Reading mutations in a nanobody against a TfoX domain

The target is a bacterial TfoX N-terminal domain-containing protein.

Target sequence: MGTKGDKLTPVSQAAAEQLVSRLAKVEGISAKKMFGGHGIFHQGKMFGIVDSKGNVYFKVNDSSYKKYAEQDSHKHGKMPYYSVPVKVLENEVTLLEWAWESIEISKL

Starting nanobody, numbered sequentially along the chain: ELQLVESGGGLVQAGGSLTVSCAASGFPLSDYLMGWSRQAPGKERELVAMIIDPLYTQYADTVEGRFTISRDNAKNTLYLQMNSLKPEDTAMYYCVADSDLVVISGENDFDYWGQGTQVTVSG

Modelled complex:
């Protein structure tokens, strides 16, 4: 995780707030500041990460991995969380679909 | 109601090791977001370790590589193994837990806190 991002910018905070707002149609979405970034939760289960630079990652499993790999997504350290493609982040409907998939994965 | 009781604190020489434990009762600790926070004299509370997923953990930069968080669900117990201890690790260590998160919560906003166990690193 490196040095906390508070010296660089408040980018993680802004990105986490924006993501929670964009997912607000889903009841129970929240964010918690942790270790320079944010964990993104649905009803207490983490399904997303916003890192210290504001990059967004969603939880994946074997069934969802292929579509992330096809978009050249990268893994967040050793965790089963992969970067969300820009084309997904640009489309509200697609973002919600991918978020819901990761929410379901977080409940398994 | 979830109750958290820490133990295992004490005095240890710099460079030494110590494990603190947190016994959870009332509910399975697997139902909660669990971690360790610490407060050194005259300092703000610092989140030092969290279990993020059943298999994955995260640490503050100040302790990464030296501290290991783990849990034993059968014993309903959370652990913090602290190696290569430094005088600046001297603090009250608290077991912390959340079950319900507000929309945006701060790093040390937890619903449940134990009473703490004192770790003092001399030398």
């Amino acid at each position: 995780m490196g040095t906390k991002g508070d010296k660089l910018t408040p980018v993680s905070q802004a990105a986490a707030e924006q993501l929670v707002s964009r997912l607000a149609k889903v009841e129970g979405i929240s964010a918690k500041k942790m270790f320079g970034g944010h964990g993104i939760f649905h009803q207490g289960k983490m399904f997303g990460i916003v890192d210290s630079k504001g990059n967004v990652y969603f939880k994946v499993n074997d069934s969802s991995y292929k579509k992330y790999a096809e978009q050249d997504s990268h893994k967040h350290g050793k965790m089963p969380y992969y970067s969300v493609p820009v084309k997904v982040l640009e489309n509200e409907v697609t973002l919600l679909e991918w978020a819901w998939e990761s929410i379901e994965i977080s409940k398994l | 109601e979830l109750q958290l009781v820490e133990s295992g604190g004490g005095l240890v020489q710099a460079g030494g090791s110590l494990t603190v434990s947190c016994a959870a009762s009332g509910f399975p600790l697997s139902d909660y977001l669990m971690g360790w926070s610490r407060q050194a004299p005259g300092k703000e509370r610092e989140l030092v370790a969290m279990i993020i997923d059943p298999l994955y953990t995260q640490y503050a930069d100040t302790v990464e590589g030296r501290f290991t968080i783990s849990r034993d669900n059968a014993k309903n117990t959370l652990y913090l193994q602290m190696n290569s201890l430094k005088p600046e690790d001297t603090a009250m260590y608290y077991c912390v837990a959340d079950s319900d998160l507000v929309v945006i919560s701060g790093e040390n906003d937890f619903d449940y806190w134990g009473q703490g166990t004192q770790v003092t690193v001399s030398g």

All structures and binding effects here are computed rather than measured, and they may be mistaken.

Under the binder mutations D53Y+Y56V+Q58V, predicted affinity for the target drops sharply. In the starting CDR2, D53 forms a salt bridge with target K59, Y56 rests on target M79 and P80, and Q58 lies against target F35 and M79. The candidate cannot be placed reliably on the target, so its new contacts are unknown. Removing a charge pair while shortening two packing side chains plausibly costs too much, though the effects cannot be separated. The start remains the working design.

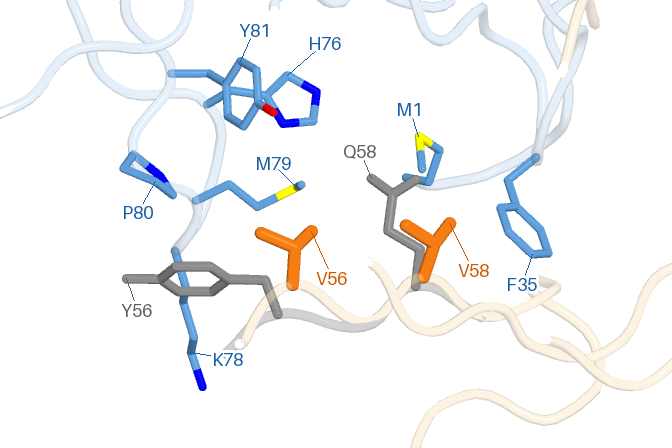
Q58V and Y56V are overlaid on the earlier pose, with old side chains gray, new ones orange, and target M1, F35, H76, K78, M79, P80 and Y81 blue. Only one of the repeated predictions is pictured each time, with dashes for its possible hydrogen bonds; the discussion ignores those that don't recur across predictions.

If G106S is tested, it should come out far behind the working design. G106 in CDR3 hydrogen bonds through its backbone to target K32, and with serine no dependable binding pose emerges. Glycine allows turns that other residues adopt poorly, so even a small side chain may strain or crowd this loop.

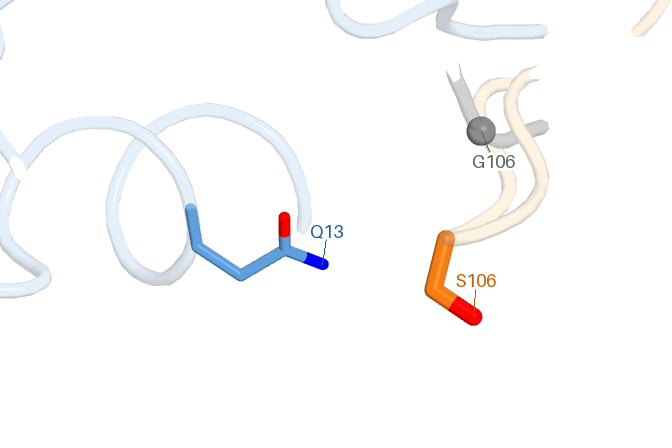
G106S is overlaid on the earlier pose near target Q13.

Against the working design, E107G is predicted to make a much poorer binder. E107 in CDR3 lies along target K33 and hydrogen bonds to the backbone of target F35. Glycine has no side chain to do either job and may also loosen the loop, which could explain why this candidate finds no convincing fit.

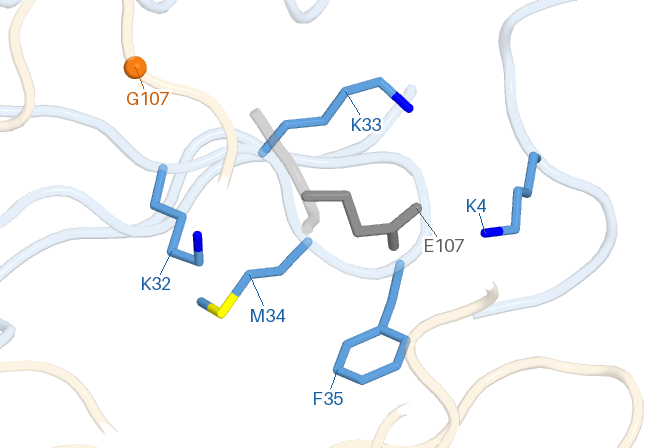
E107G is overlaid on the earlier pose beside target K4 and K32 through F35.

If the binder takes on I52F+V103Q+S105L, its engagement with the target will likely be severely impaired. I52 in CDR2 sits against target M34 and M46. In CDR3, V103 pairs backbone to backbone with target A31, and S105 with target A31 and K33. The candidate's placement is uncertain. Larger side chains might crowd the methionines or disturb the pairing, but no single mutation can be blamed.

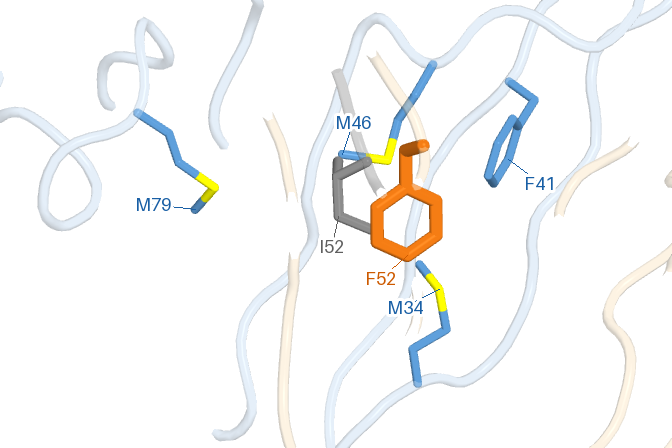
I52F is shown with target M34, F41, M46 and M79.

Under Y56D, predicted affinity holds steady. The tyrosine covers target M79 and P80, while aspartate keeps M79, gives up P80 and forms a salt bridge with target K59. Binder E107 also gains contact with target M34. The new interactions appear to offset the lost ring, and the working design keeps Y56.

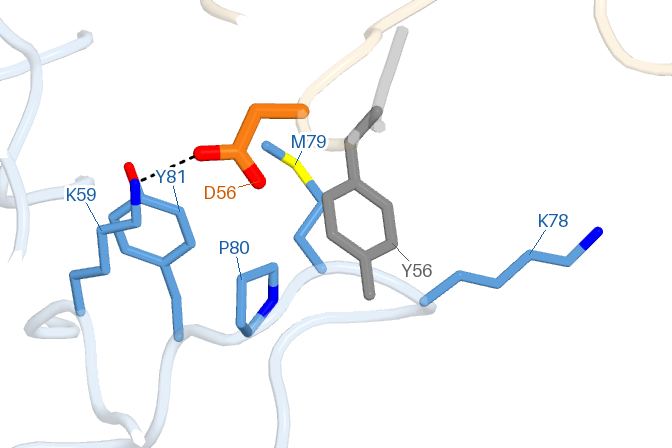
Y56D is shown with target K59 and K78 through Y81.

If Y59F+E107A+F110W is tested, it should fall well behind the working design. Binder Y59 only grazes target F35, whereas F110 leans on target K32 and E107 holds target K33 and F35. No reliable complex is predicted for the candidate. Losing the glutamate is a reasonable suspect given E107G, although the bulkier tryptophan could also contribute.

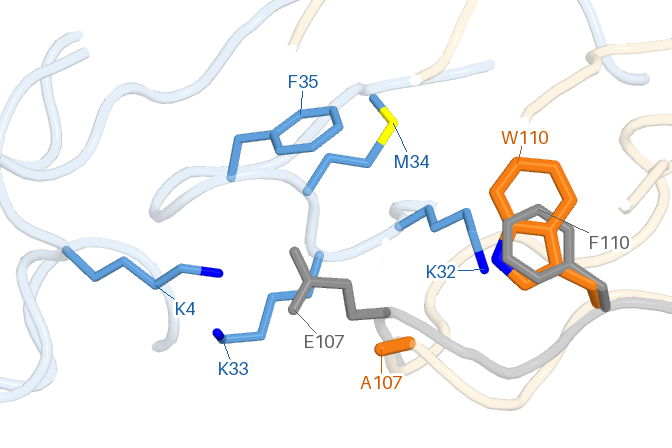
E107A and F110W are overlaid on the earlier pose beside target K4 and K32 through F35.

Against the working design, D100L is predicted to make a better binder. This CDR3 aspartate has no lasting target contact. Leucine settles against target K32, F41 and G44, and a backbone hydrogen bond links it to target S30. Binder L33 and S105 gain contacts with target K32, while L101 leaves target F41. A nonpolar side chain probably suits the surface formed by the phenylalanine ring and the lysine's hydrocarbon stem. D100L joins the working design.

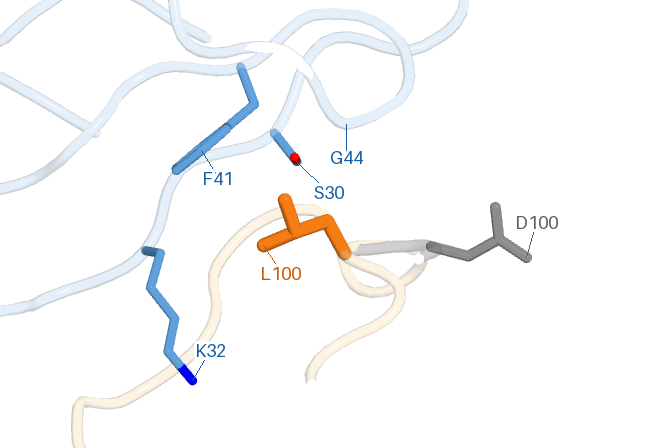
D100L is shown with target S30, K32, F41 and G44.

If the binder takes on Q58M, its engagement will likely be enhanced. In the current working design, Q58 contacts only target F35. Methionine keeps that contact and reaches target M79, although the bond between binder L100 and target S30 is lost. A flexible, nonpolar chain seems to match these two hydrophobic partners better than an amide does. Q58M is carried forward.

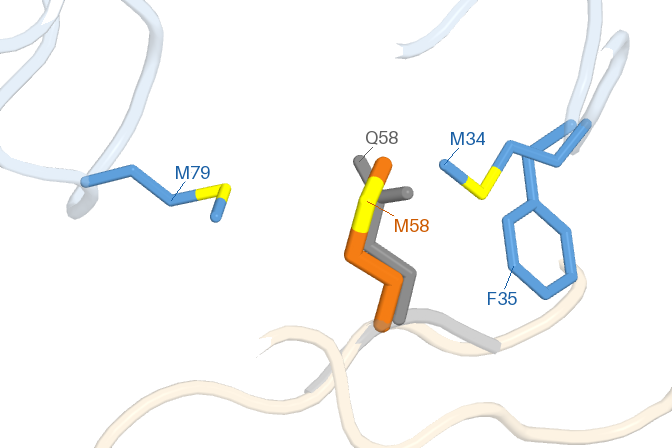
Q58M is shown with target M34, F35 and M79.

Under L55K+T57S+L101R, predicted affinity goes up. Positions 55 and 57 in CDR2 and 101 in CDR3 make no persistent target contact before or after, and binder I52 loses its contact with target M34. The contacts therefore do not explain the gain. All three mutations enter the working design.

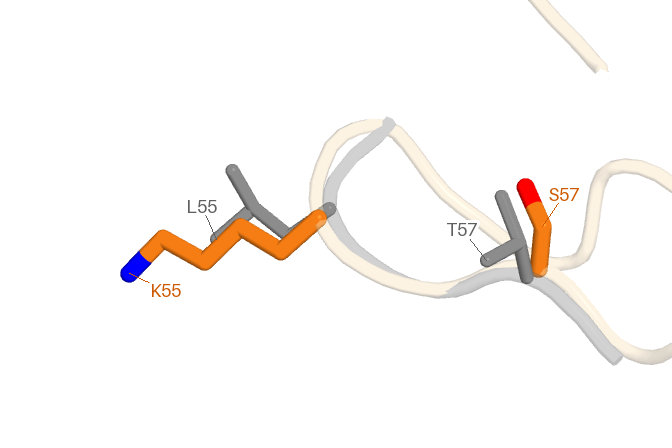
L55K and T57S are shown with no target residue close enough to draw.

If Y56W+I104H+G106D is tested, it should come out behind the working design. W56 adds target K78 to the tyrosine's partners. However, position 104 loses its packing on target E17, position 106 loses its hydrogen bond to target K32, and both new residues merely brush target K32 and K33. Despite some new contacts elsewhere, binder V103 and S105 no longer pair with the backbone of target A31. This suggests that a displaced CDR3 outweighs the added packing.

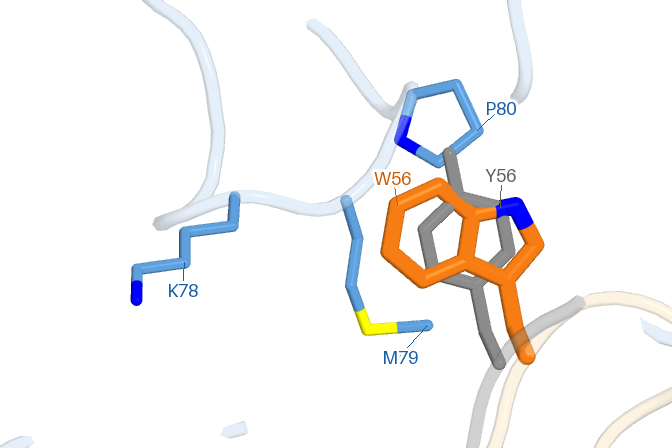
Y56W is shown with target K78, M79 and P80.

Against the working design, K55L is predicted to leave binding about unchanged. This restores the original CDR2 leucine, and neither residue holds on to the target. The lysine seems unnecessary for the earlier gain, but it stays because the reversal offers no advantage.

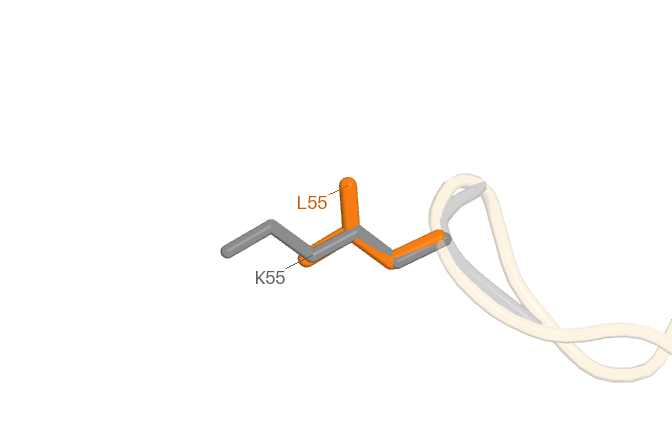
K55L is shown with no target residue close enough to draw.

If the binder takes on R101L, its engagement will likely be preserved. Neither residue makes a stable target contact here, although binder S105 picks up packing against target K32. R101 stays. Two members of L55K+T57S+L101R have now proved individually reversible in the predictions. That hints at T57S or a combined effect, but T57S has not been examined alone.

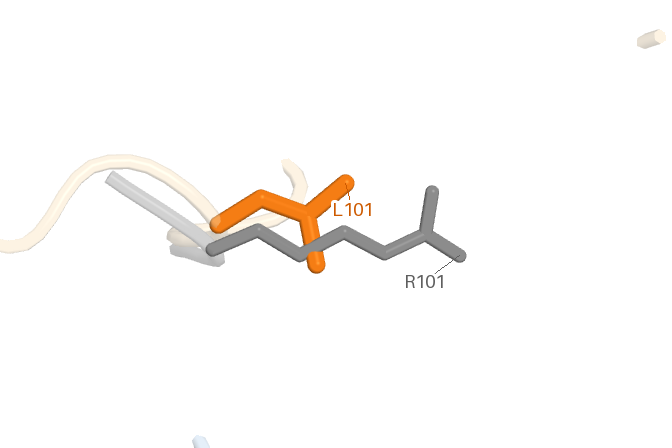
R101L is shown with no target residue close enough to draw.

Under L33M+M50W+Y56I, predicted affinity falls steeply. M33 in CDR1 adds target M34 to its partners, and W50 in CDR2 spreads beyond target F35 to M34, F41 and M46. I56 keeps target P80 but loses M79. Meanwhile, binder L47, I52 and D98 lose packing against target M34, M79 and K32, respectively. Added bulk may displace neighbors that already fit, so a residue that touches more of the target need not help.

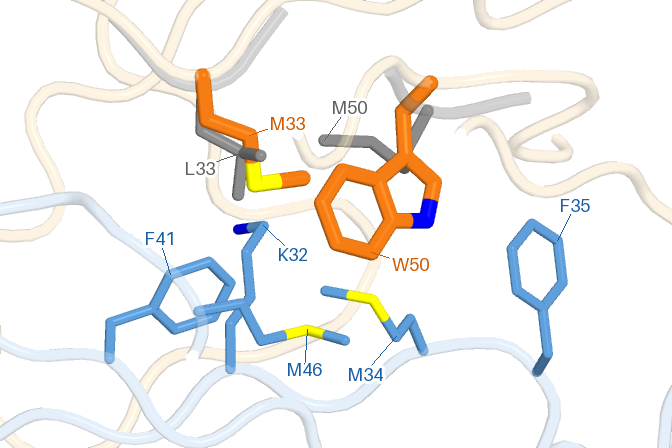
M50W and L33M are shown with target K32, M34, F35, F41 and M46.

If L33I+M50L+M58W is tested, it should trail the working design by a wide margin. I33 keeps target F41 but loses K32, and L50 adds target M34. W58 gives up target M1 while extending to M34, M46 and I49. Binder L47 and I52 again lose target M34 and M79, and L100 loses target G44. A tryptophan may once more be crowding the hydrophobic patch, though the other mutations could share the cost.

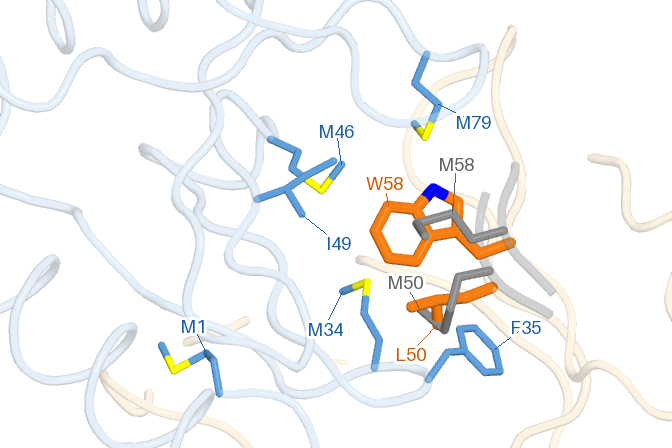
M58W and M50L are shown with target M1, M34, F35, M46, I49 and M79.

Against the working design, Y59I is predicted to bind about equally well. Both tyrosine and isoleucine at this CDR2 position only skim target F35, so the aromatic ring appears to add little. The working design retains Y59.

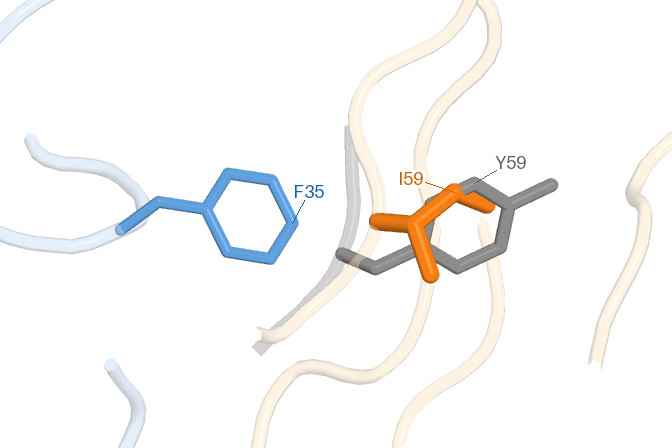
Y59I is shown with target F35.

If the binder takes on Y59A, its engagement will likely be maintained. Alanine has the same marginal contact with target F35 despite losing most of the side chain, and it is not adopted. This tolerance also makes Y59F an unlikely cause of the predicted loss under Y59F+E107A+F110W.

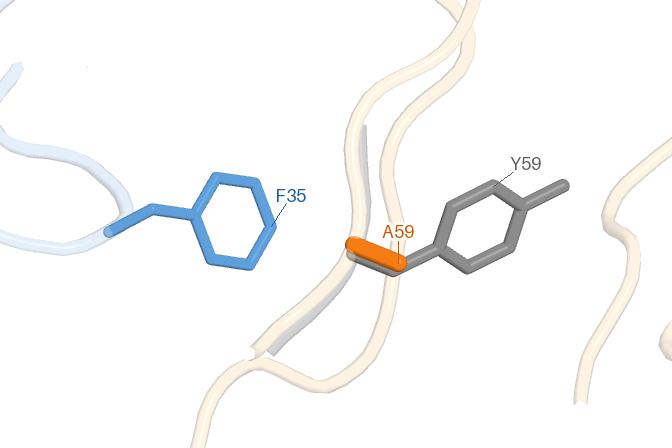
Y59A is shown with target F35.

Under Y56I+M58W+S105Q, predicted affinity goes down substantially. I56 loses target M79, while W58 leaves target M1 and adds M34, M46, I49 and H76. Q105 preserves the backbone pairing with target A31 and K33, but trades serine's hydrogen bond to target K32 for packing. Binder I52, D98 and E107 lose packing against target M79, K32 and M34, respectively. Crowding and the lost hydrogen bond are both plausible causes, and this candidate cannot distinguish them.

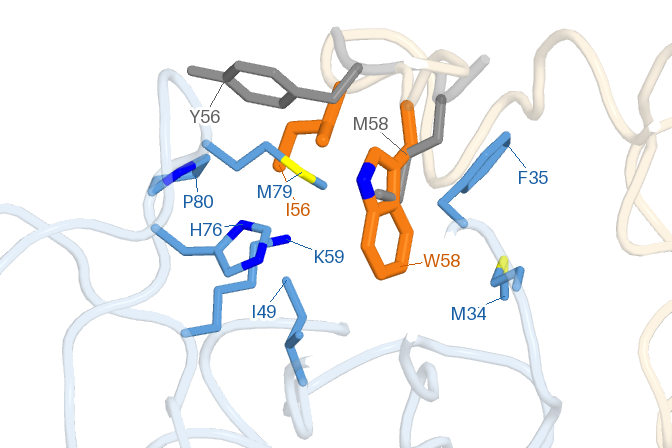
M58W and Y56I are shown with target M34, F35, I49, K59, H76, M79 and P80.

The best design overall carries L55K+T57S+Q58M+D100L+L101R and is predicted to bind far better than the start, with a confidently modelled interface.

Final sequence: ELQLVESGGGLVQAGGSLTVSCAASGFPLSDYLMGWSRQAPGKERELVAMIIDPKYSMYADTVEGRFTISRDNAKNTLYLQMNSLKPEDTAMYYCVADSLRVVISGENDFDYWGQGTQVTVSG

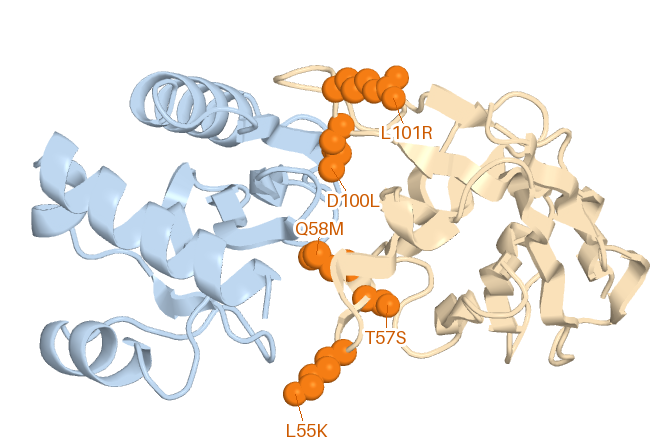
The final complex shows the target in pale blue and the binder in pale orange, with side chains that differ from the start as orange spheres.

The predictions favor a binder whose CDR3 lies along the target strand from A31 to K33. Binder V103 and S105 supply the backbone pairing, while D98, S105, G106, D109 and F110 surround target K32 with a salt bridge, hydrogen bonds and packing. Glycine at 106 and glutamate at 107 are worth keeping, since a single mutation at either brings a large predicted loss. At 100, nonpolar leucine is favored over aspartate beside target F41.

On the hydrophobic patch around target M34, F35, M46 and M79, the predictions favor medium-sized nonpolar side chains, as in binder L47, M50, I52 and M58, with acidic D53 pairing with target K59 nearby. Binder position 56 accepts tyrosine or aspartate, and positions 55, 59 and 101 tolerate the single mutations tried. The predictions argue against disturbing the CDR3 backbone pairing and, less certainly because it appears only alongside other mutations, against tryptophan at 50 or 58.